Biochemist: How does a binder satisfy a strand's backbone hydrogen bonds while covering the greasy side chains around it? That is the problem posed by this eukaryotic Tubulin/FtsZ GTPase domain-containing protein.

The target is: MREIVHIQAGQCGNQIGAKFWEVISDEHGIDPTGSYHGDSDLQLERINVYYNEATGNKYVPRAILVDLEPGTMDSVRSGPFGQIFRPDNFVFAERKAWGEGGRQ

The starting 75-residue minibinder is: PSPYARVRAEFEREGRYLAVLDHGAVEYDPDDPANVARVVDRMARLVRDVFRRHGREPYFTDAELRRQLRARLLQ

A model of the two together, with the target as the first chain:
């Protein structure tokens, strides 16, 4: 099956991407916690194009988020749908610019 | 039109995306290694372009970036 993967880089890219996922989640019946509450088998069939299914019947965007400075993604996560992104969506989220290599 | 409107319009037209300013979307097939490599390459280029446009040096190597992108794609 073909999936869509979405990459968001930089402040503008992350803001645009956050709005995109808010709209797509509303259309697919996905709330900010990643839970499906829709009423259509067609929605469910297309969810796997845009989301990975996680434990607890949660759907996580097929999204990769990169910031220009490591460890500054908290503002994205505090937005309206920010909690839908999991730590694995954030590249280098726990890395500082100095001397703390990627230890994940 | 707003960046949001452009992204949504591309989604609705084909259910797919091309790169939009400061972000991008591609179709990928995780069961096709050649496609995964192309997606990794395209995404790595997009990320480096974002840093270049902002006058910033990446805090990661190209090899490190590609490893991390591949890992996210193949979870």
């Amino acid at each position: 099956m073909r999936e869509i993967v979405h990459i968001q880089a930089g402040q503008c890219g992350n803001q645009i991407g956050a709005k995109f996922w808010e709209v797509i989640s509303d259309e697919h019946g996905i709330d900010p916690t990643g839970s499906y509450h829709g009423d259509s088998d067609l929605q469910l069939e297309r969810i796997n194009v845009y989301y990975n299914e996680a434990t607890g019947n949660k759907y996580v965007p097929r999204a990769i988020l990169v910031d220009l400075e490591p460890g500054t993604m908290d503002s994205v996560r505090s937005g309206p749908f920010g909690q839908i992104f999991r730590p694995d969506n954030f590249v280098f989220a726990e890395r500082k610019a100095w001397g703390e290599g990627g230890r994940q | 039109p707003s960046p949001y409107a452009r992204v949504r319009a591309e989604f609705e037209r084909e259910g797919r995306y091309l790169a939009v300013l400061d972000h991008g979307a591609v179709e990928y097939d995780p069961d096709d290694p050649a496609n995964v490599a192309r997606v990794v390459d395209r995404m790595a280029r997009l990320v480096r372009d974002v840093f270049r446009r902002h006058g910033r040096e990446p805090y990661f190597t190209d090899a490190e970036l590609r490893r991390q992108l591949r890992a996210r794609l193949l979870q």

Structural biologist: The structures are modelled, and every binding effect is predicted from them rather than measured. Each mutant is built on the best design so far, the baseline, and compared with it. Residues are the binder's unless I call them the target's.

Biochemist: What do H54D and L69Q do to binding?

Structural biologist: They are predicted to reduce it. H54 in helix 3 lies against target L68, and L69 in helix 4 against target I64. The mutant cannot be placed reliably, but more polar replacements plausibly suit those hydrocarbon neighbours poorly.

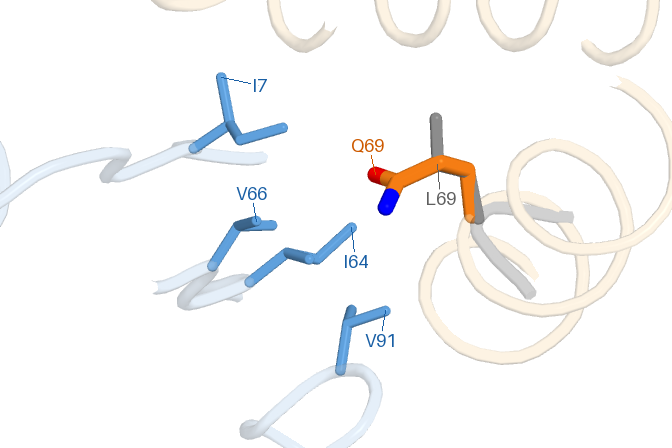
L69Q, overlaid on the baseline pose, with the old side chain gray, the new orange, and target I7, I64, V66 and V91 blue. The close-ups each come from a single predicted structure, whose polar contacts are dashed; the discussion ignores those that don't recur across predictions.

Biochemist: Would M43T with Q68M tighten or loosen the grip?

Structural biologist: Loosen it, by prediction. M43 covers target V5, I7 and I64, while Q68 meets target V91 and F92. Threonine may be too short to replace methionine, though the new pose is uncertain.

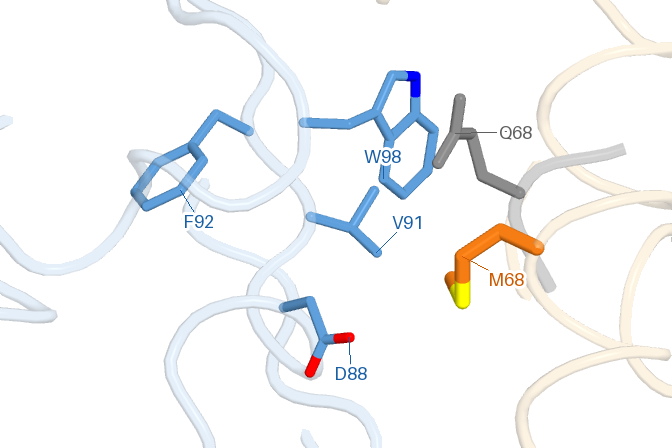
Q68M beside target D88, V91 and F92.

Biochemist: Does R56N with R72L improve on the baseline?

Structural biologist: No, predicted binding declines. R56 forms a salt bridge with target E69, and R72 hydrogen-bonds to the target backbone at D88 and F90. No dependable pose emerges, but asparagine lacks the charge and leucine's side chain cannot donate hydrogen bonds.

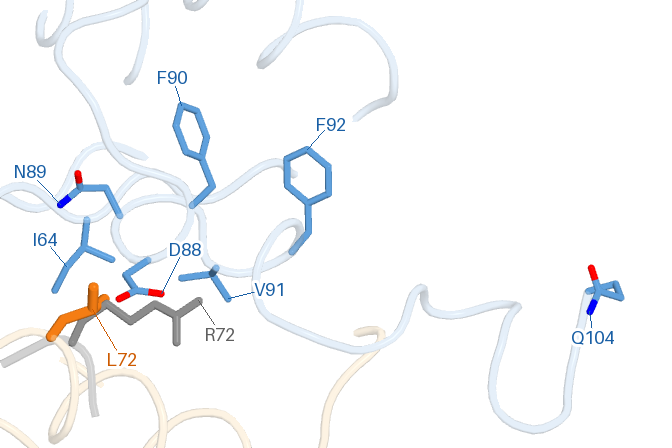
R72L near target I64, D88 and F90.

Biochemist: Is binding better or worse after H23N and G24L?

Structural biologist: Far better, as modelled, and both carry forward. On the binder's strand, N23 keeps the hydrogen bond to target H6 and adds one to the backbone of target G13. L24 retains glycine's backbone pairing with target I7 and now lays a side chain against it. That probably buries more hydrophobic surface, though neither replacement is tested alone.

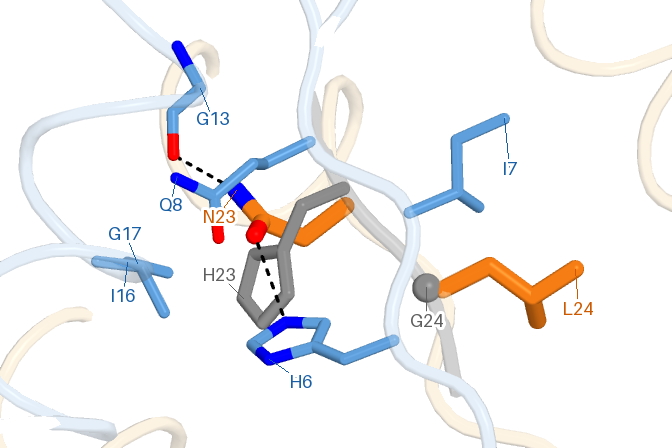
H23N and G24L with target H6, I7, Q8 and G13.

Biochemist: With only F11S and E27D, would binding stay the same?

Structural biologist: Yes, it is expected to stay similar. F11 in helix 1 covers target Q15, I16 and K19, whereas serine just grazes that isoleucine. D27 preserves the salt bridge to target R2. The contacts don't explain why losing the ring costs so little. The baseline stays.

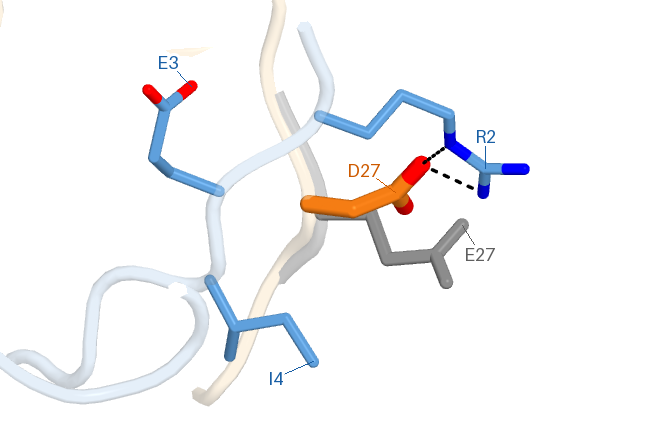
E27D beside target R2, E3 and I4.

Biochemist: What is the consequence of Y28R with F51I?

Structural biologist: Essentially unaltered predicted binding, so neither is kept. R28 loses tyrosine's contact with target I4 and hydrogen bond to target R62, but keeps its backbone pairing and packing with target E3. A new salt bridge to that glutamate may offset repulsion from target R62. I51 still touches target L68.

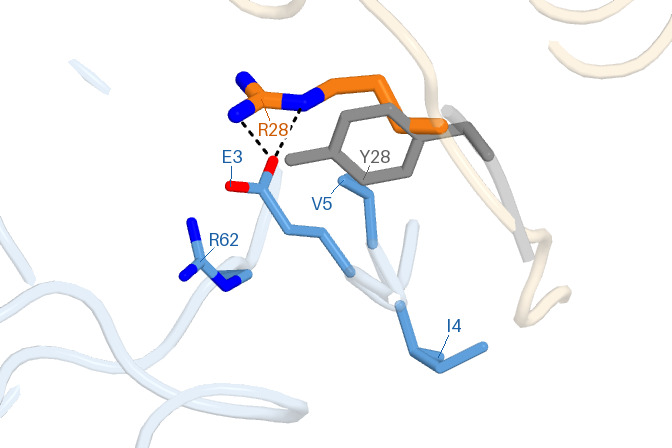
Y28R among target E3, I4, V5 and R62.

Biochemist: Would V47W with R72V tighten or loosen the hold?

Structural biologist: Loosen it greatly, in the model. V47 touches target V66; tryptophan also reaches target I7 and A9, but L46 and V50 lose their contacts there, suggesting crowding. V72 still meets target I64 but gives up the bond to target D88's backbone.

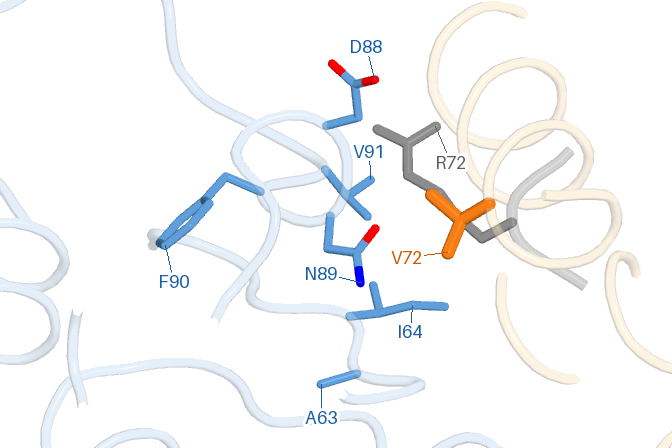
R72V near target I64, D88 and N89.

Biochemist: Is V20T with F51L an improvement?

Structural biologist: No, computed binding is on a par, and the baseline stands. T20 loses valine's contact with target I16, while L51 keeps phenylalanine's with target L68. Position 51 apparently accepts several hydrophobic shapes.

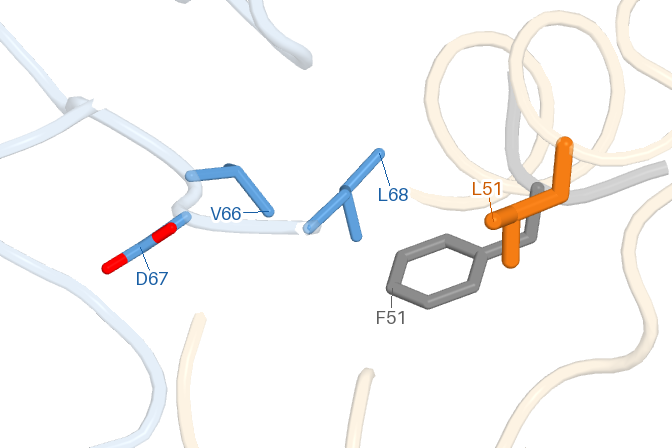
F51L beside target V66, D67 and L68.

Biochemist: Would it bind better or worse with Y4F and L65Y?

Structural biologist: Far better, by prediction, and both join the baseline. F4 keeps tyrosine's contacts with target H6 and F20 and adds target I4, so dropping the hydroxyl may suit this largely nonpolar patch. Position 65 shifts from target F92 to target V91. Elsewhere, N23 loses its bond to target G13, and Y59 gains one to target L68's backbone. Either replacement could drive the gain.

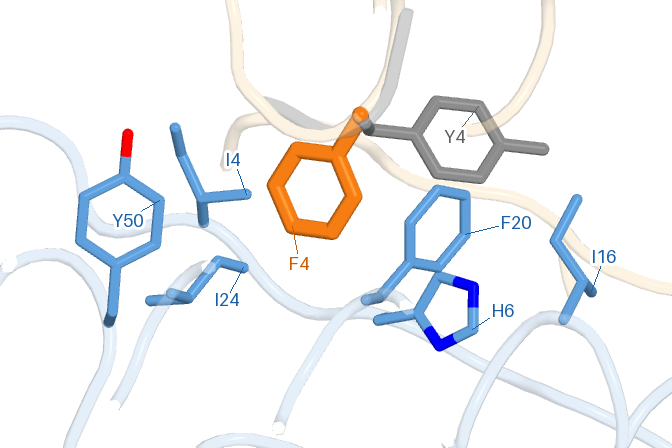
Y4F among target I4, H6 and F20.

Biochemist: If R56K and L73F are the only differences, is binding unchanged?

Structural biologist: No, it is expected to decrease. K56 keeps the salt bridge with target E69 and adds contact with target L68; F73 rests on target V5, as leucine does. These contacts leave the decline unexplained.

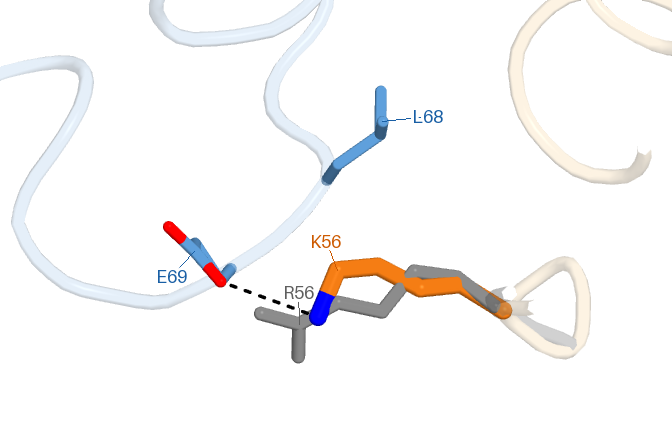
R56K beside target L68 and E69.

Biochemist: Summarise the effect of P3I with Y59D.

Structural biologist: Greatly reduced predicted binding. I3 keeps proline's contact with target I24 and adds target E27. Y59 covers target L68 and A93 and bonds to that leucine's backbone, whereas aspartate turns to target E94 and R95. Uncovering the hydrophobic patch is a plausible cost.

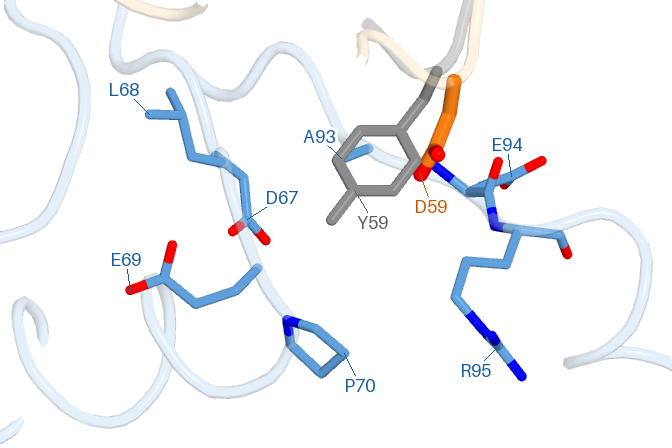
Y59D with target L68, A93, E94 and R95.

Biochemist: Do R16A and Q75K tighten or loosen the grip?

Structural biologist: Loosen it sharply, as computed. A16 loses arginine's hydrogen bond to target Q15. K75 trades glutamine's bond to target D88's backbone for a salt bridge with that residue. The charge pair may not repay the lost hydrogen bonds.

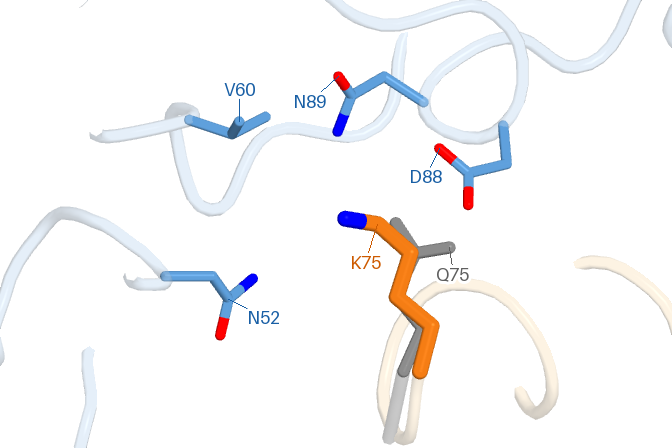
Q75K near target D88 and N89.

Biochemist: Does V7F with R72V improve binding?

Structural biologist: No, predicted binding falls steeply. V7 nestles among target I16, K19, F20 and V23, but the bulkier phenylalanine keeps only target K19 and F20. V72 forfeits the bonds to the target backbone at D88 and F90. Both losses could matter.

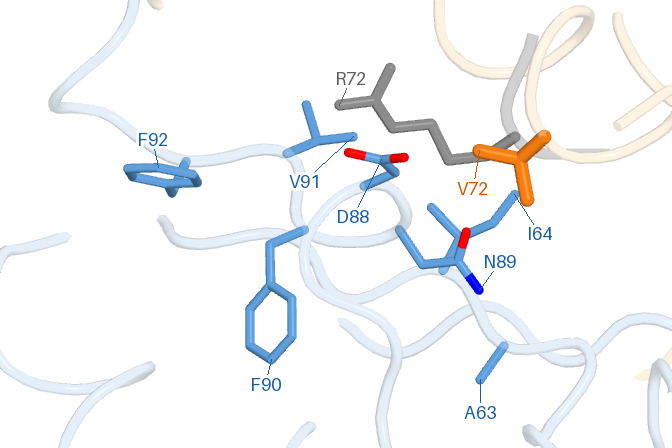
R72V with target I64, D88, N89 and F90.

Biochemist: Better or worse after Y28M and H54W?

Structural biologist: Far worse, the model suggests. M28 keeps the backbone pairing and touches target V5, but loses packing against target E3 and I4 and the bond to target R62. W54 meets target L68 as histidine does, though its bulk could also contribute.

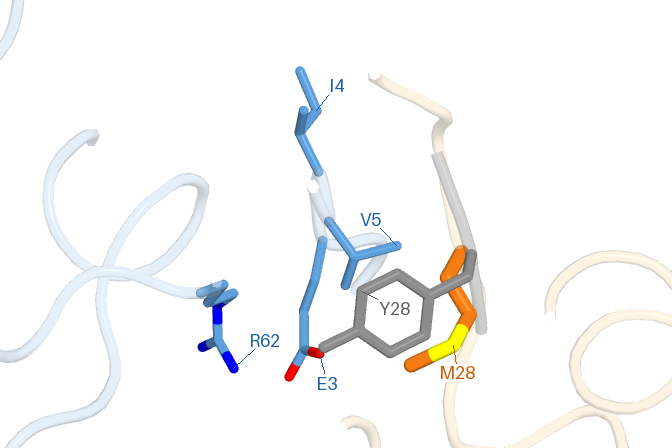
Y28M beside target E3, I4, V5 and R62.

Biochemist: Would binding remain the same with just F11L and Y28L?

Structural biologist: No, a large decrease is predicted. L11 keeps target I16 but loses target Q15 and K19, and L28 sheds the same contacts as methionine. Since serine at 11 is tolerated on an earlier baseline, I suspect position 28.

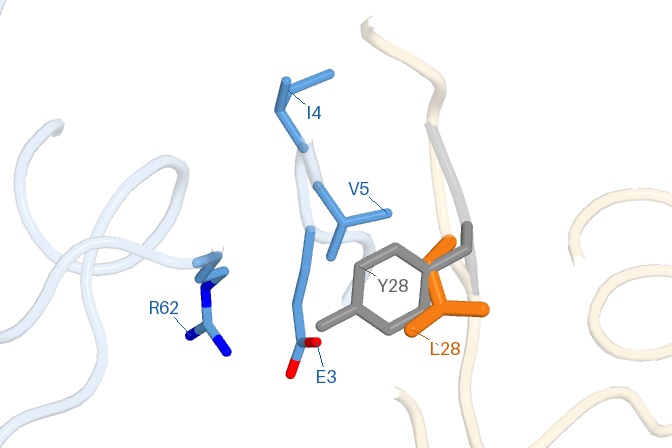
Y28L near target E3, I4, V5 and R62.

Biochemist: What follows from N23Y with Y28N?

Structural biologist: Reduced binding, by prediction. Y23 retains the bond to target H6 and additionally touches target G17. N28 hydrogen-bonds to target E3 but no longer packs against it, and loses target I4 and R62. Asparagine may be too short here.

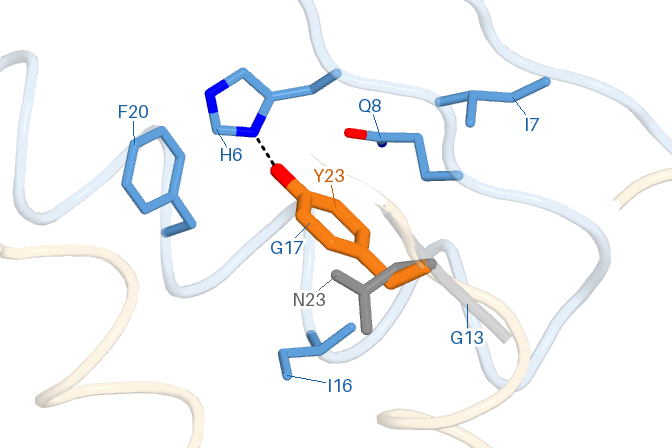
N23Y among target H6, Q8, I16 and G17.

Biochemist: Would V26Y with F51I tighten or loosen binding?

Structural biologist: Loosen it greatly, as modelled. Y26 keeps valine's backbone pairing with target V5 and reaches target I7, while L24 loses its packing there. I51 still meets target L68 and is tolerated earlier, so tyrosine displacing L24 seems the likelier cause.

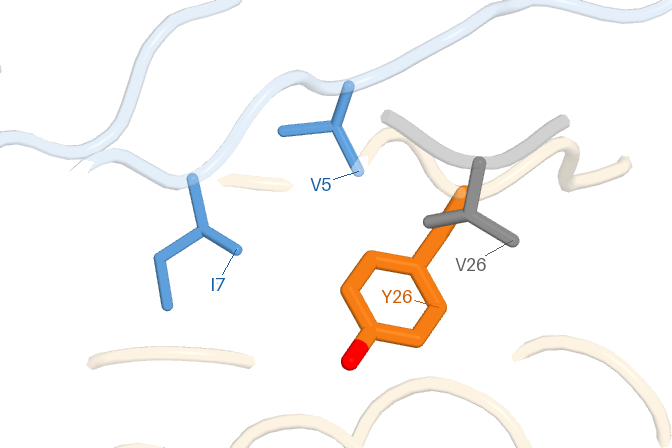
V26Y beside target V5 and I7.

Biochemist: Which design ranks best overall?

Structural biologist: The one carrying Y4F, H23N, G24L and L65Y, predicted to bind far better than the start, with a confidently modelled interface.

Its sequence is: PSPFARVRAEFEREGRYLAVLDNLAVEYDPDDPANVARVVDRMARLVRDVFRRHGREPYFTDAEYRRQLRARLLQ

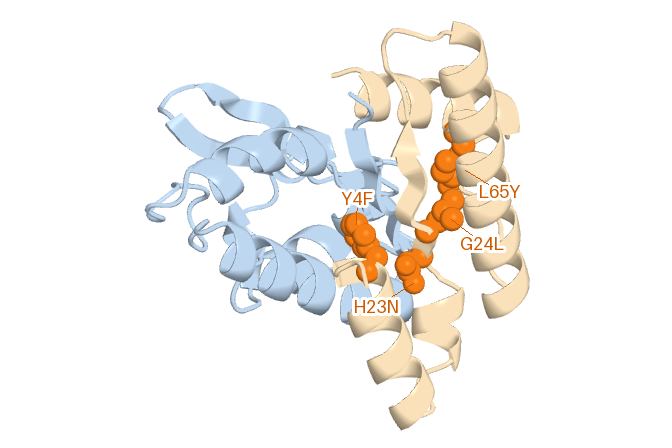
The final complex, with the target pale blue, the binder pale orange and side chains that differ from the start as orange spheres.

Biochemist: What does this target want from a binder?

Structural biologist: The predictions favor backbone pairing from binder positions 22, 24, 26 and 28 to target A9, I7, V5 and E3, with asparagine at 23 and leucine at 24. Around that strand they favor hydrophobic cover: F4 and a compact V7 against target F20, M43 and L69 against target I64, Y59 over target L68, and Y65 on target V91. At 28, tyrosine or arginine serves, perhaps because both lie along target E3. R16, R56, R72 and Q75 supply polar links, while 11, 20, 27 and 51 show some tolerance.

The predictions disfavor large rings at 7, 26 and 47, aspartate at 54 or 59, and aliphatic side chains at 28 or 72. Because every replacement comes with a partner, each preference remains an inference.